Scientist: The target is a DUF1987 domain-containing protein from Bacteroidota: MNALIIEPSDFSPKVVLDPTKNVFELSGESRPENTSKFYVPILQWLEQYQSVLYWEKDKFGQGAQRTFEFKFDYFNSTSAKFIMDVLMQLDKMAQEGYNINAKWHYDKRDEDMKESGEEFSKLLKKLPIEFVEI

The starting nanobody, numbered sequentially along its chain, is: QVQLQESGGGLVQAGGSLRLSCAASGSISDISLMGWYRQAPGKEREFVATILGRSMTFYADSVKGRFTISRDNAKNTVYLQMNSLKPEDTAVYYCAVEDLSSSLLGGDYQYWGQGTQVTVSS

A model of the two together, with the target as the first chain:
Amino acid sequence: MNALIIEPSDFSPKVVLDPTKNVFELSGESRPENTSKFYVPILQWLEQYQSVLYWEKDKFGQGAQRTFEFKFDYFNSTSAKFIMDVLMQLDKMAQEGYNINAKWHYDKRDEDMKESGEEFSKLLKKLPIEFVEI
Amino acid sequence: QVQLQESGGGLVQAGGSLRLSCAASGSISDISLMGWYRQAPGKEREFVATILGRSMTFYADSVKGRFTISRDNAKNTVYLQMNSLKPEDTAVYYCAVEDLSSSLLGGDYQYWGQGTQVTVSS
């Protein structure tokens, strides 16, 4: 499956979703002018990846742990909605038994970012989220 | 289907306060994005405030520090406390909701209220 790599801009985060390297990261600032245009490809990639994991599990078992890292400096409300959609897709994959977890990074002085991650976590069923202070 | 009913608008003097309420009929998930937008005559609708879940809040710069959004999920109700009101806050205020189960609709809110008038006299 091909990686999804998106370079950061002043308004949109860096995205690296690369199963071959076992790297899954969203980082930076998120306030894109067209939020759905930015995030829908990410959600579509994750849906395709879930199908790949289903087929690979049948052939090769579960495989290595896949850690999704969230390293946001800032996000606006429309981005928050799509970030929740991303986390819910990962949660669905975790509920299906795939070995997936997430790390939510926050600056020590950014209580709002920590609280955002905690609120997201309360809405999920199975996906483990580790909070990483930086 | 979800229907939204705003209340709490009215006429108030500058420096005064109002509290808007928006009650949803039907089921709204805890992960819904709920918000307030406003439209002054002859202007485009503009963002005021939103809340995701119980406490993740976002504000327009023009209202930050004066307005507070909150949510009572047990009542399916979102509130907008508006303090230190200015004449430029005069507008029709609209409640909006996006249920996250509709994630493929893009950045558009799925449900809108009819609006409530807020008029701030100098």

Colleague: Every structure here is modelled, and every binding outcome is a prediction drawn from it rather than a measurement.

Scientist: What do the binder mutations D30N and L33V in CDR1, with S55Y in CDR2, do?

Colleague: They are predicted to weaken binding, so the starting design remains the incumbent. Its Asp30 grazes target Leu123, its Leu33 rests against target Lys81, and its Ser55 hydrogen-bonds to target Glu119. The variant cannot be placed reliably, leaving the cause unclear.

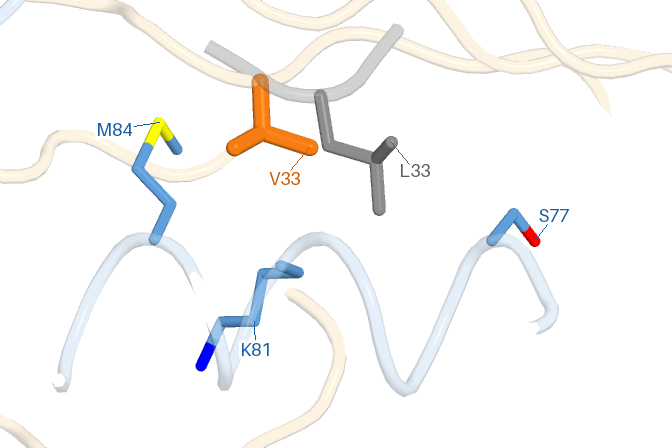
L33V is shown with the old side chain gray, the new one orange, and target Ser77, Lys81 and Met84 blue. Dashes in these pictures mark polar contacts in a single prediction; only those that persist from model to model count as bonds in the text.

Scientist: What about S55R in CDR2, with L104Y and G107E in CDR3?

Colleague: That variant comes out ahead in the prediction and becomes the incumbent. Binder Arg55 lies against target Glu119, replacing serine's hydrogen bond. Two largely idle binder positions engage: Tyr104 makes a backbone hydrogen bond to target Lys81, and Glu107 hydrogen-bonds to the backbone of target Thr35 and Ser36. These anchors may outweigh binder Leu52 losing contact with target Ala80.

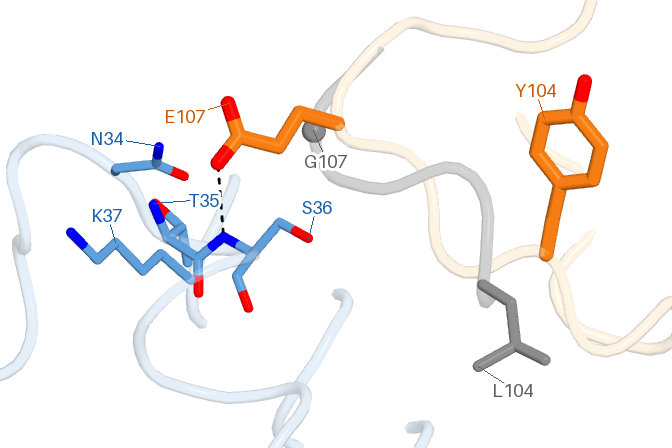
G107E and L104Y appear with target Asn34, Thr35, Ser36 and Lys37.

Scientist: And D30V in CDR1 with M56T in CDR2?

Colleague: Predicted binding is essentially unchanged, and the incumbent stays. Binder position 30 skims target Leu123 either way. Methionine at 56 covers target Ser116, Glu119 and Phe120, whereas the smaller, polar threonine meets target Asp112 and hydrogen-bonds to Glu115 in a shifted pose. Gains and losses seem to cancel.

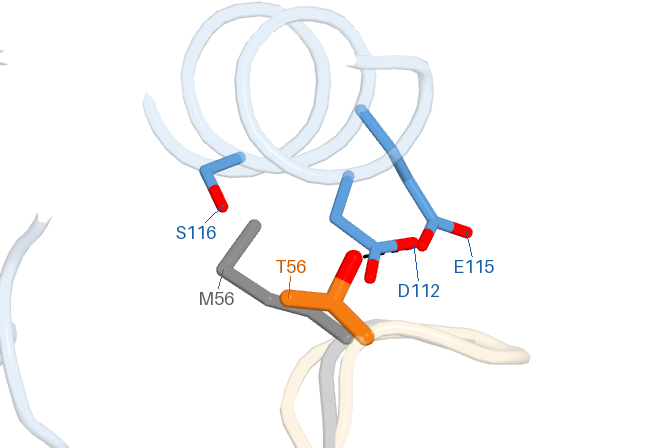
M56T is shown with target Asp112, Glu115 and Ser116, the old binder laid onto the new pose.

Scientist: How do T50H and F58Y in CDR2 fare with G106D in CDR3?

Colleague: The predicted effect is negative, so they are dropped. Binder His50 preserves threonine's hydrogen bond to target Ser77, but the pose shifts, and Tyr58 lacks phenylalanine's contacts with target Phe75 and Ala80. Binder Asp106 finds no lasting partner, and Met56 leaves target Phe120. Reduced nonpolar packing may be the cost.

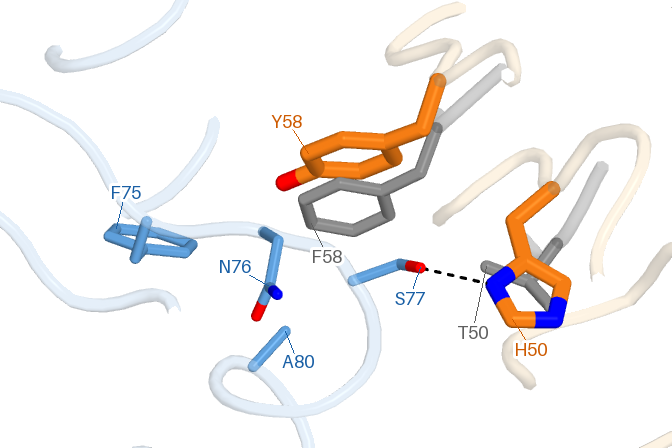
F58Y and T50H appear with target Phe75, Asn76, Ser77 and Ala80.

Scientist: Suppose CDR2 takes L52W, R54H and M56L.

Colleague: The variant is predicted to bind much more weakly and is set aside. In the incumbent, Leu52 and Met56 both lean on target Phe120, while binder Arg54 makes a backbone hydrogen bond to target Glu119. Tryptophan might crowd this patch, but there is no dependable pose to confirm that.

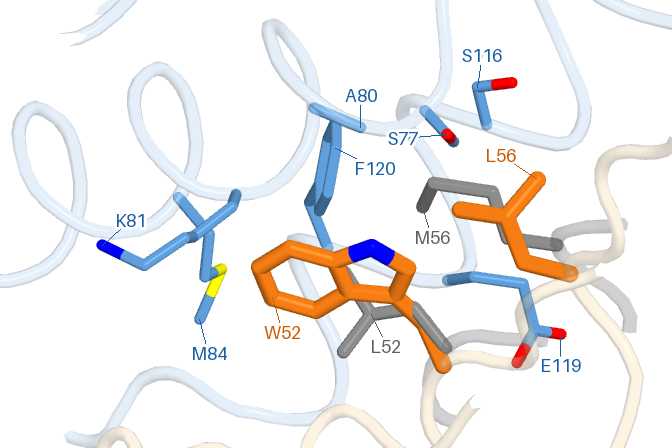
L52W and M56L are shown with target residues including Met84, Ser116, Glu119 and Phe120.

Scientist: What happens with R54G in CDR2, plus L105G and G106S in CDR3?

Colleague: Together they are predicted to stabilize the complex, and all are kept. Binder Gly54 retains the backbone bond to target Glu119 while removing a positive charge near target Lys122. In CDR3, glancing contacts give way to backbone hydrogen bonds: Gly105 to target Asp85, and both Ser106 and Ser103 to target Lys81. Less repulsion and a closer-fitting loop could each contribute.

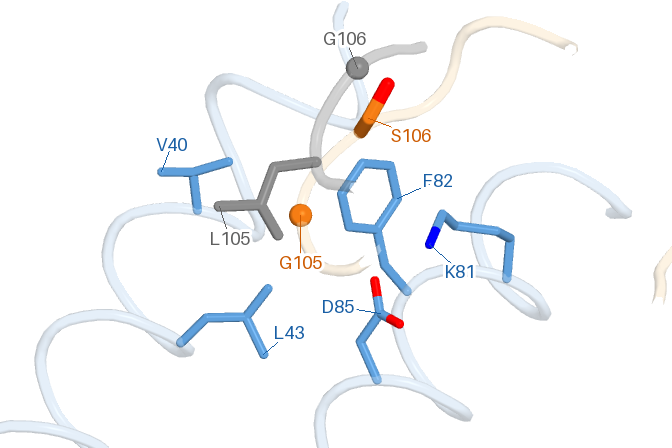
L105G and G106S appear with target Val40, Leu43, Lys81, Phe82 and Asp85.

Scientist: And L33I in CDR1 with E98W in CDR3?

Colleague: This pair is predicted to strengthen binding and joins the incumbent. Binder Ile33 sits against target Lys81, as leucine does. Binder Trp98 gives up glutamate's salt bridge to that lysine but lies against both it and target Thr78, which binder Glu107 now also reaches. A broad ring along the lysine's hydrocarbon stem may repay the lost charge pair.

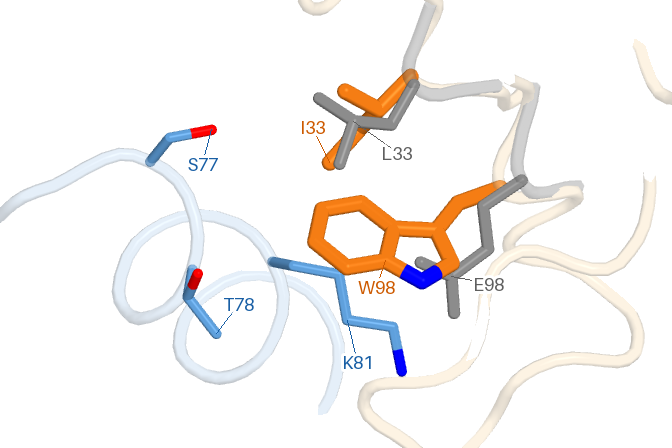
E98W and L33I are shown with target Ser77, Thr78 and Lys81.

Scientist: What do S103D and Y104W do in CDR3?

Colleague: They come out behind in the prediction and are not kept. Binder Trp104 spreads onto target Val40 but lacks tyrosine's hydrogen bond to target Glu47. The backbone bonds from binder positions 103 and 105 to target Lys81 and Asp85 also disappear, and the extra packing apparently cannot compensate.

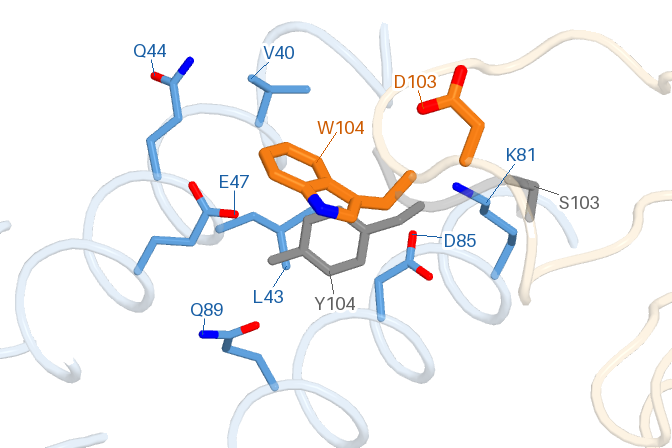
Y104W and S103D appear with target residues including Val40, Leu43, Glu47, Lys81 and Asp85.

Scientist: How about G105S and S106Y in the same loop?

Colleague: The predicted effect is strongly negative, so the incumbent holds. Both positions lose their backbone bonds, to target Asp85 and Lys81 respectively. The pose shifts, and binder Gly54 and Ser103 lose theirs too. This stretch may have little room for larger side chains.

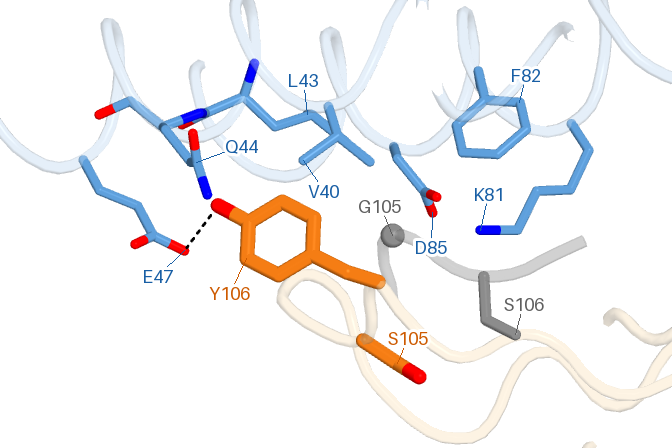
S106Y and G105S are shown with target residues including Val40, Lys81, Phe82 and Asp85.

Scientist: What of I31V in CDR1, with S106I and E107D in CDR3?

Colleague: That variant is predicted to bind more weakly and is dropped. Binder Val31 still meets target Leu123, and Ile106 keeps the backbone bond to target Lys81. Binder Asp107 hydrogen-bonds to target Ser36 but lacks glutamate's contacts with target Thr35 and Thr78, suggesting that reach matters even when charge is conserved.

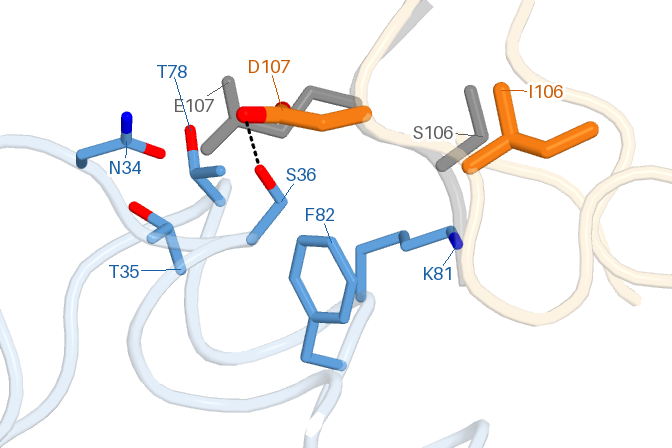
E107D and S106I appear with target residues including Thr35, Ser36, Thr78 and Lys81.

Scientist: And F58L in CDR2 with S106N in CDR3?

Colleague: They are predicted to destabilize the complex greatly, so neither stays. The incumbent's Phe58 spans target Phe75, Asn76, Ser77 and Ala80, and its Ser106 bonds to target Lys81. Leucine may cover that surface less well than a flat ring, though the variant's placement is too uncertain to tell.

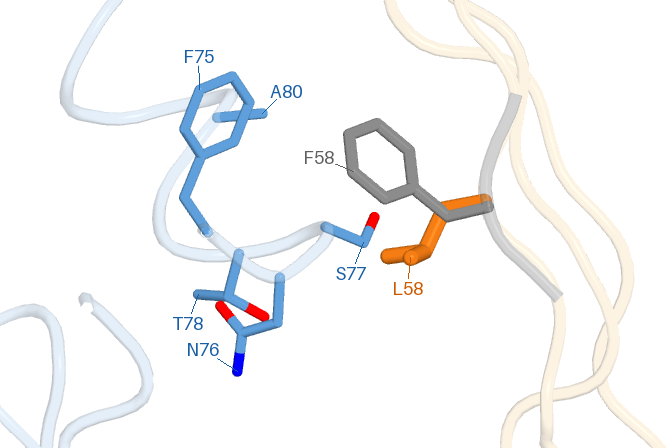
F58L is laid onto the earlier design's pose, with target residues including Phe75, Asn76, Ser77 and Ala80.

Scientist: What about I33W, G53L and E107Q, one in each CDR?

Colleague: The variant falls far behind in the prediction and is discarded. In the incumbent, Ile33 meets target Lys81, Gly53 brushes target Glu119, and Glu107 bonds to the backbone of target Thr35 and Ser36. Added bulk or the lost charge could be responsible, but no trustworthy pose emerges.

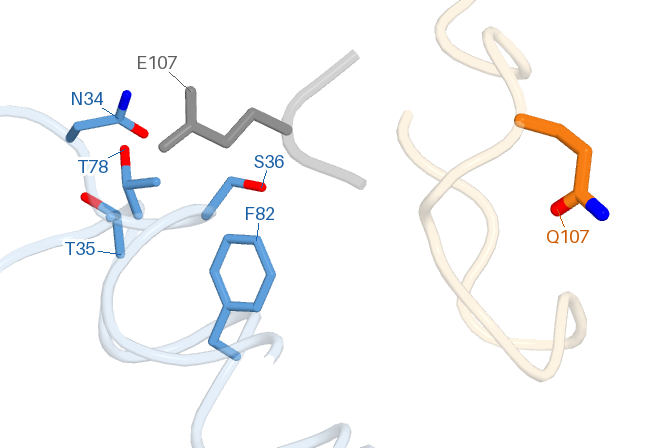
E107Q is laid onto the earlier design's pose, with target residues including Thr35, Ser36, Thr78 and Phe82.

Scientist: How does R55G in CDR2 fare with Y104W in CDR3?

Colleague: The pair is predicted to weaken binding sharply, leaving the incumbent in place. Glycine removes binder Arg55's salt bridges to target Glu118 and Glu119. The binder adopts a different pose, with its Trp104 against target Val40 and Gln44 instead of tyrosine's Leu43, Glu47 and Asp85. Losing the charged anchor plausibly contributes.

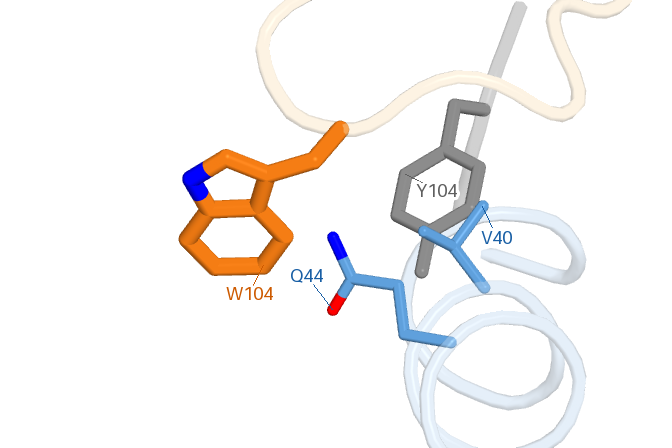
Y104W is shown with target Val40 and Gln44, the old binder laid onto the new pose.

Scientist: And S102L with Q110N, both in CDR3?

Colleague: The predicted effect is positive, and both are carried forward. Neither position touches the target consistently before or after, so the contacts do not explain the gain.

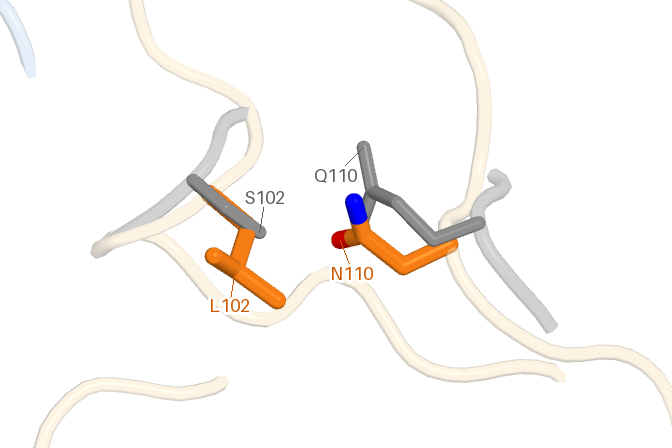
S102L and Q110N are shown with no target residue close enough to draw.

Scientist: What comes of L52F in CDR2 with G105L in CDR3?

Colleague: This variant is predicted to bind far more weakly and is not kept. Binder Phe52 adds target Met84 to leucine's contacts with Phe120 and Leu123. Binder Leu105 reaches target Val40 but loses the backbone bond to target Asp85. Glycine may permit a loop shape worth more than the added packing.

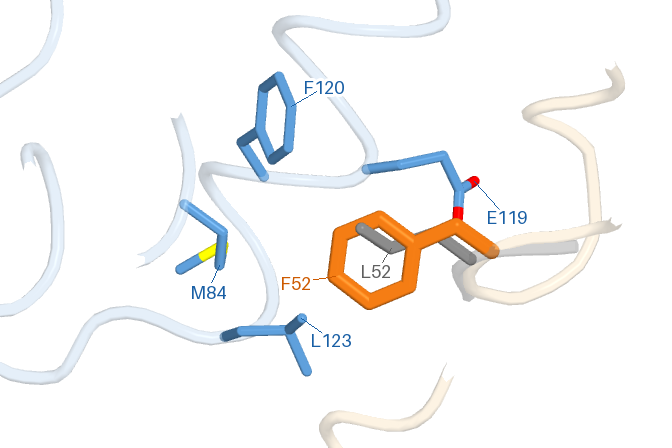
L52F appears with target Met84, Glu119, Phe120 and Leu123.

Scientist: Suppose F58V in CDR2 accompanies S106W in CDR3.

Colleague: They come out far behind in the prediction, and the incumbent stands. Valine removes the ring lying across target Phe75 to Ser77, while tryptophan adds bulk where serine bonds to target Lys81. Either could disturb the fit, but the new contacts cannot be modelled with confidence.

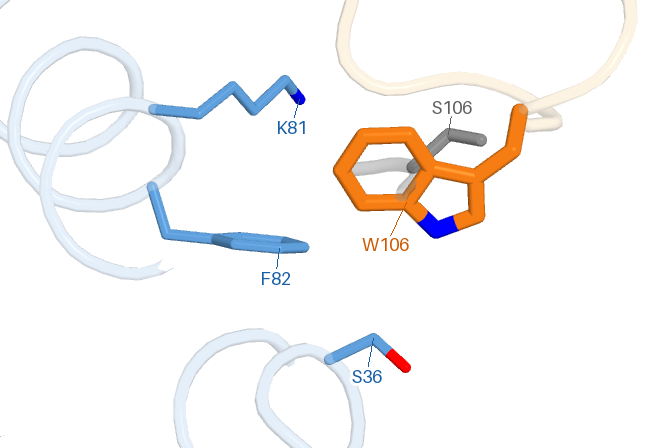
S106W is laid onto the earlier design's pose, with target Ser36, Lys81 and Phe82.

Scientist: What about R55E and F58W in CDR2, with G105K in CDR3?

Colleague: They are predicted to destabilize the complex severely and are dropped. Binder Arg55 forms salt bridges with target Glu115, Glu118 and Glu119, whereas glutamate puts a like charge beside Glu115. In a shifted pose, binder Trp58 gains target Tyr74 and a hydrogen bond to Phe75's backbone. Binder Lys105 trades the bond to target Asp85 for a salt bridge with target Glu47. Charge reversal and the lost glycine probably outweigh those gains.

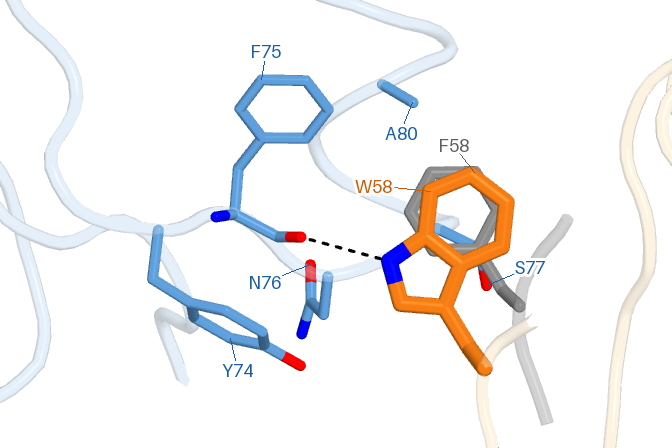
F58W appears with target Tyr74, Phe75, Asn76, Ser77 and Ala80.

Scientist: And G54F in CDR2 with Y104N in CDR3?

Colleague: Binding is predicted to weaken greatly, so neither is adopted. Binder Phe54 loses glycine's backbone bond to target Glu119, and Asn104 loses tyrosine's packing against target Leu43, Asp85 and Gln89. Binder Ser103, Gly105 and Glu107 also shed hydrogen bonds, suggesting that the tyrosine helps seat the loop.

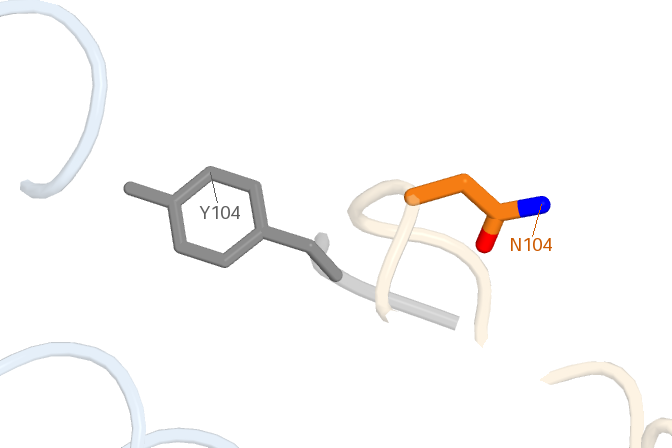
Y104N is shown with the old binder laid onto the new pose and no target residue close enough to draw.

Scientist: Which design is best overall?

Colleague: The incumbent carrying L33I, R54G, S55R, E98W, S102L, L104Y, L105G, G106S, G107E and Q110N, which is predicted to bind far more tightly than the start, with a confidently modelled interface: QVQLQESGGGLVQAGGSLRLSCAASGSISDISIMGWYRQAPGKEREFVATILGGRMTFYADSVKGRFTISRDNAKNTVYLQMNSLKPEDTAVYYCAVWDLSLSYGSEDYNYWGQGTQVTVSS

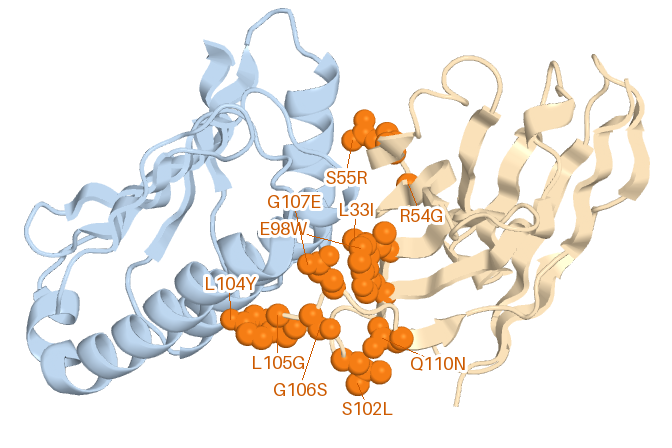
The whole final complex shows the target in pale blue, the binder in pale orange, and side chains that differ from the start as orange spheres.

Scientist: So what does this target want from a binder?

Colleague: The mutations come in groups, so individual preferences are inferences. In CDR2, the predictions favor Arg55 facing the target's acidic helix at Glu115, Glu118 and Glu119, beside a small, uncharged Gly54. They favor nonpolar binder Ile31, Leu52 and Met56 over the patch around target Phe120 and Leu123, and binder Phe58 across target Phe75 to Ser77 and Ala80.

Target Lys81 is the hub, with binder Ile33, Trp98 and Leu100 packed around it and binder Ser103 and Ser106 supplying backbone hydrogen bonds. In the rest of that loop, the predictions favor Tyr104 against target Leu43 and Asp85, Gly105 for its backbone bond, and Glu107, long enough to span target Ser36 and Thr78. They disfavor combinations that remove or reverse the charge at binder position 55, replace its Phe58 or Tyr104, enlarge its Gly54, Gly105 or Ser106, or shorten or neutralize its Glu107.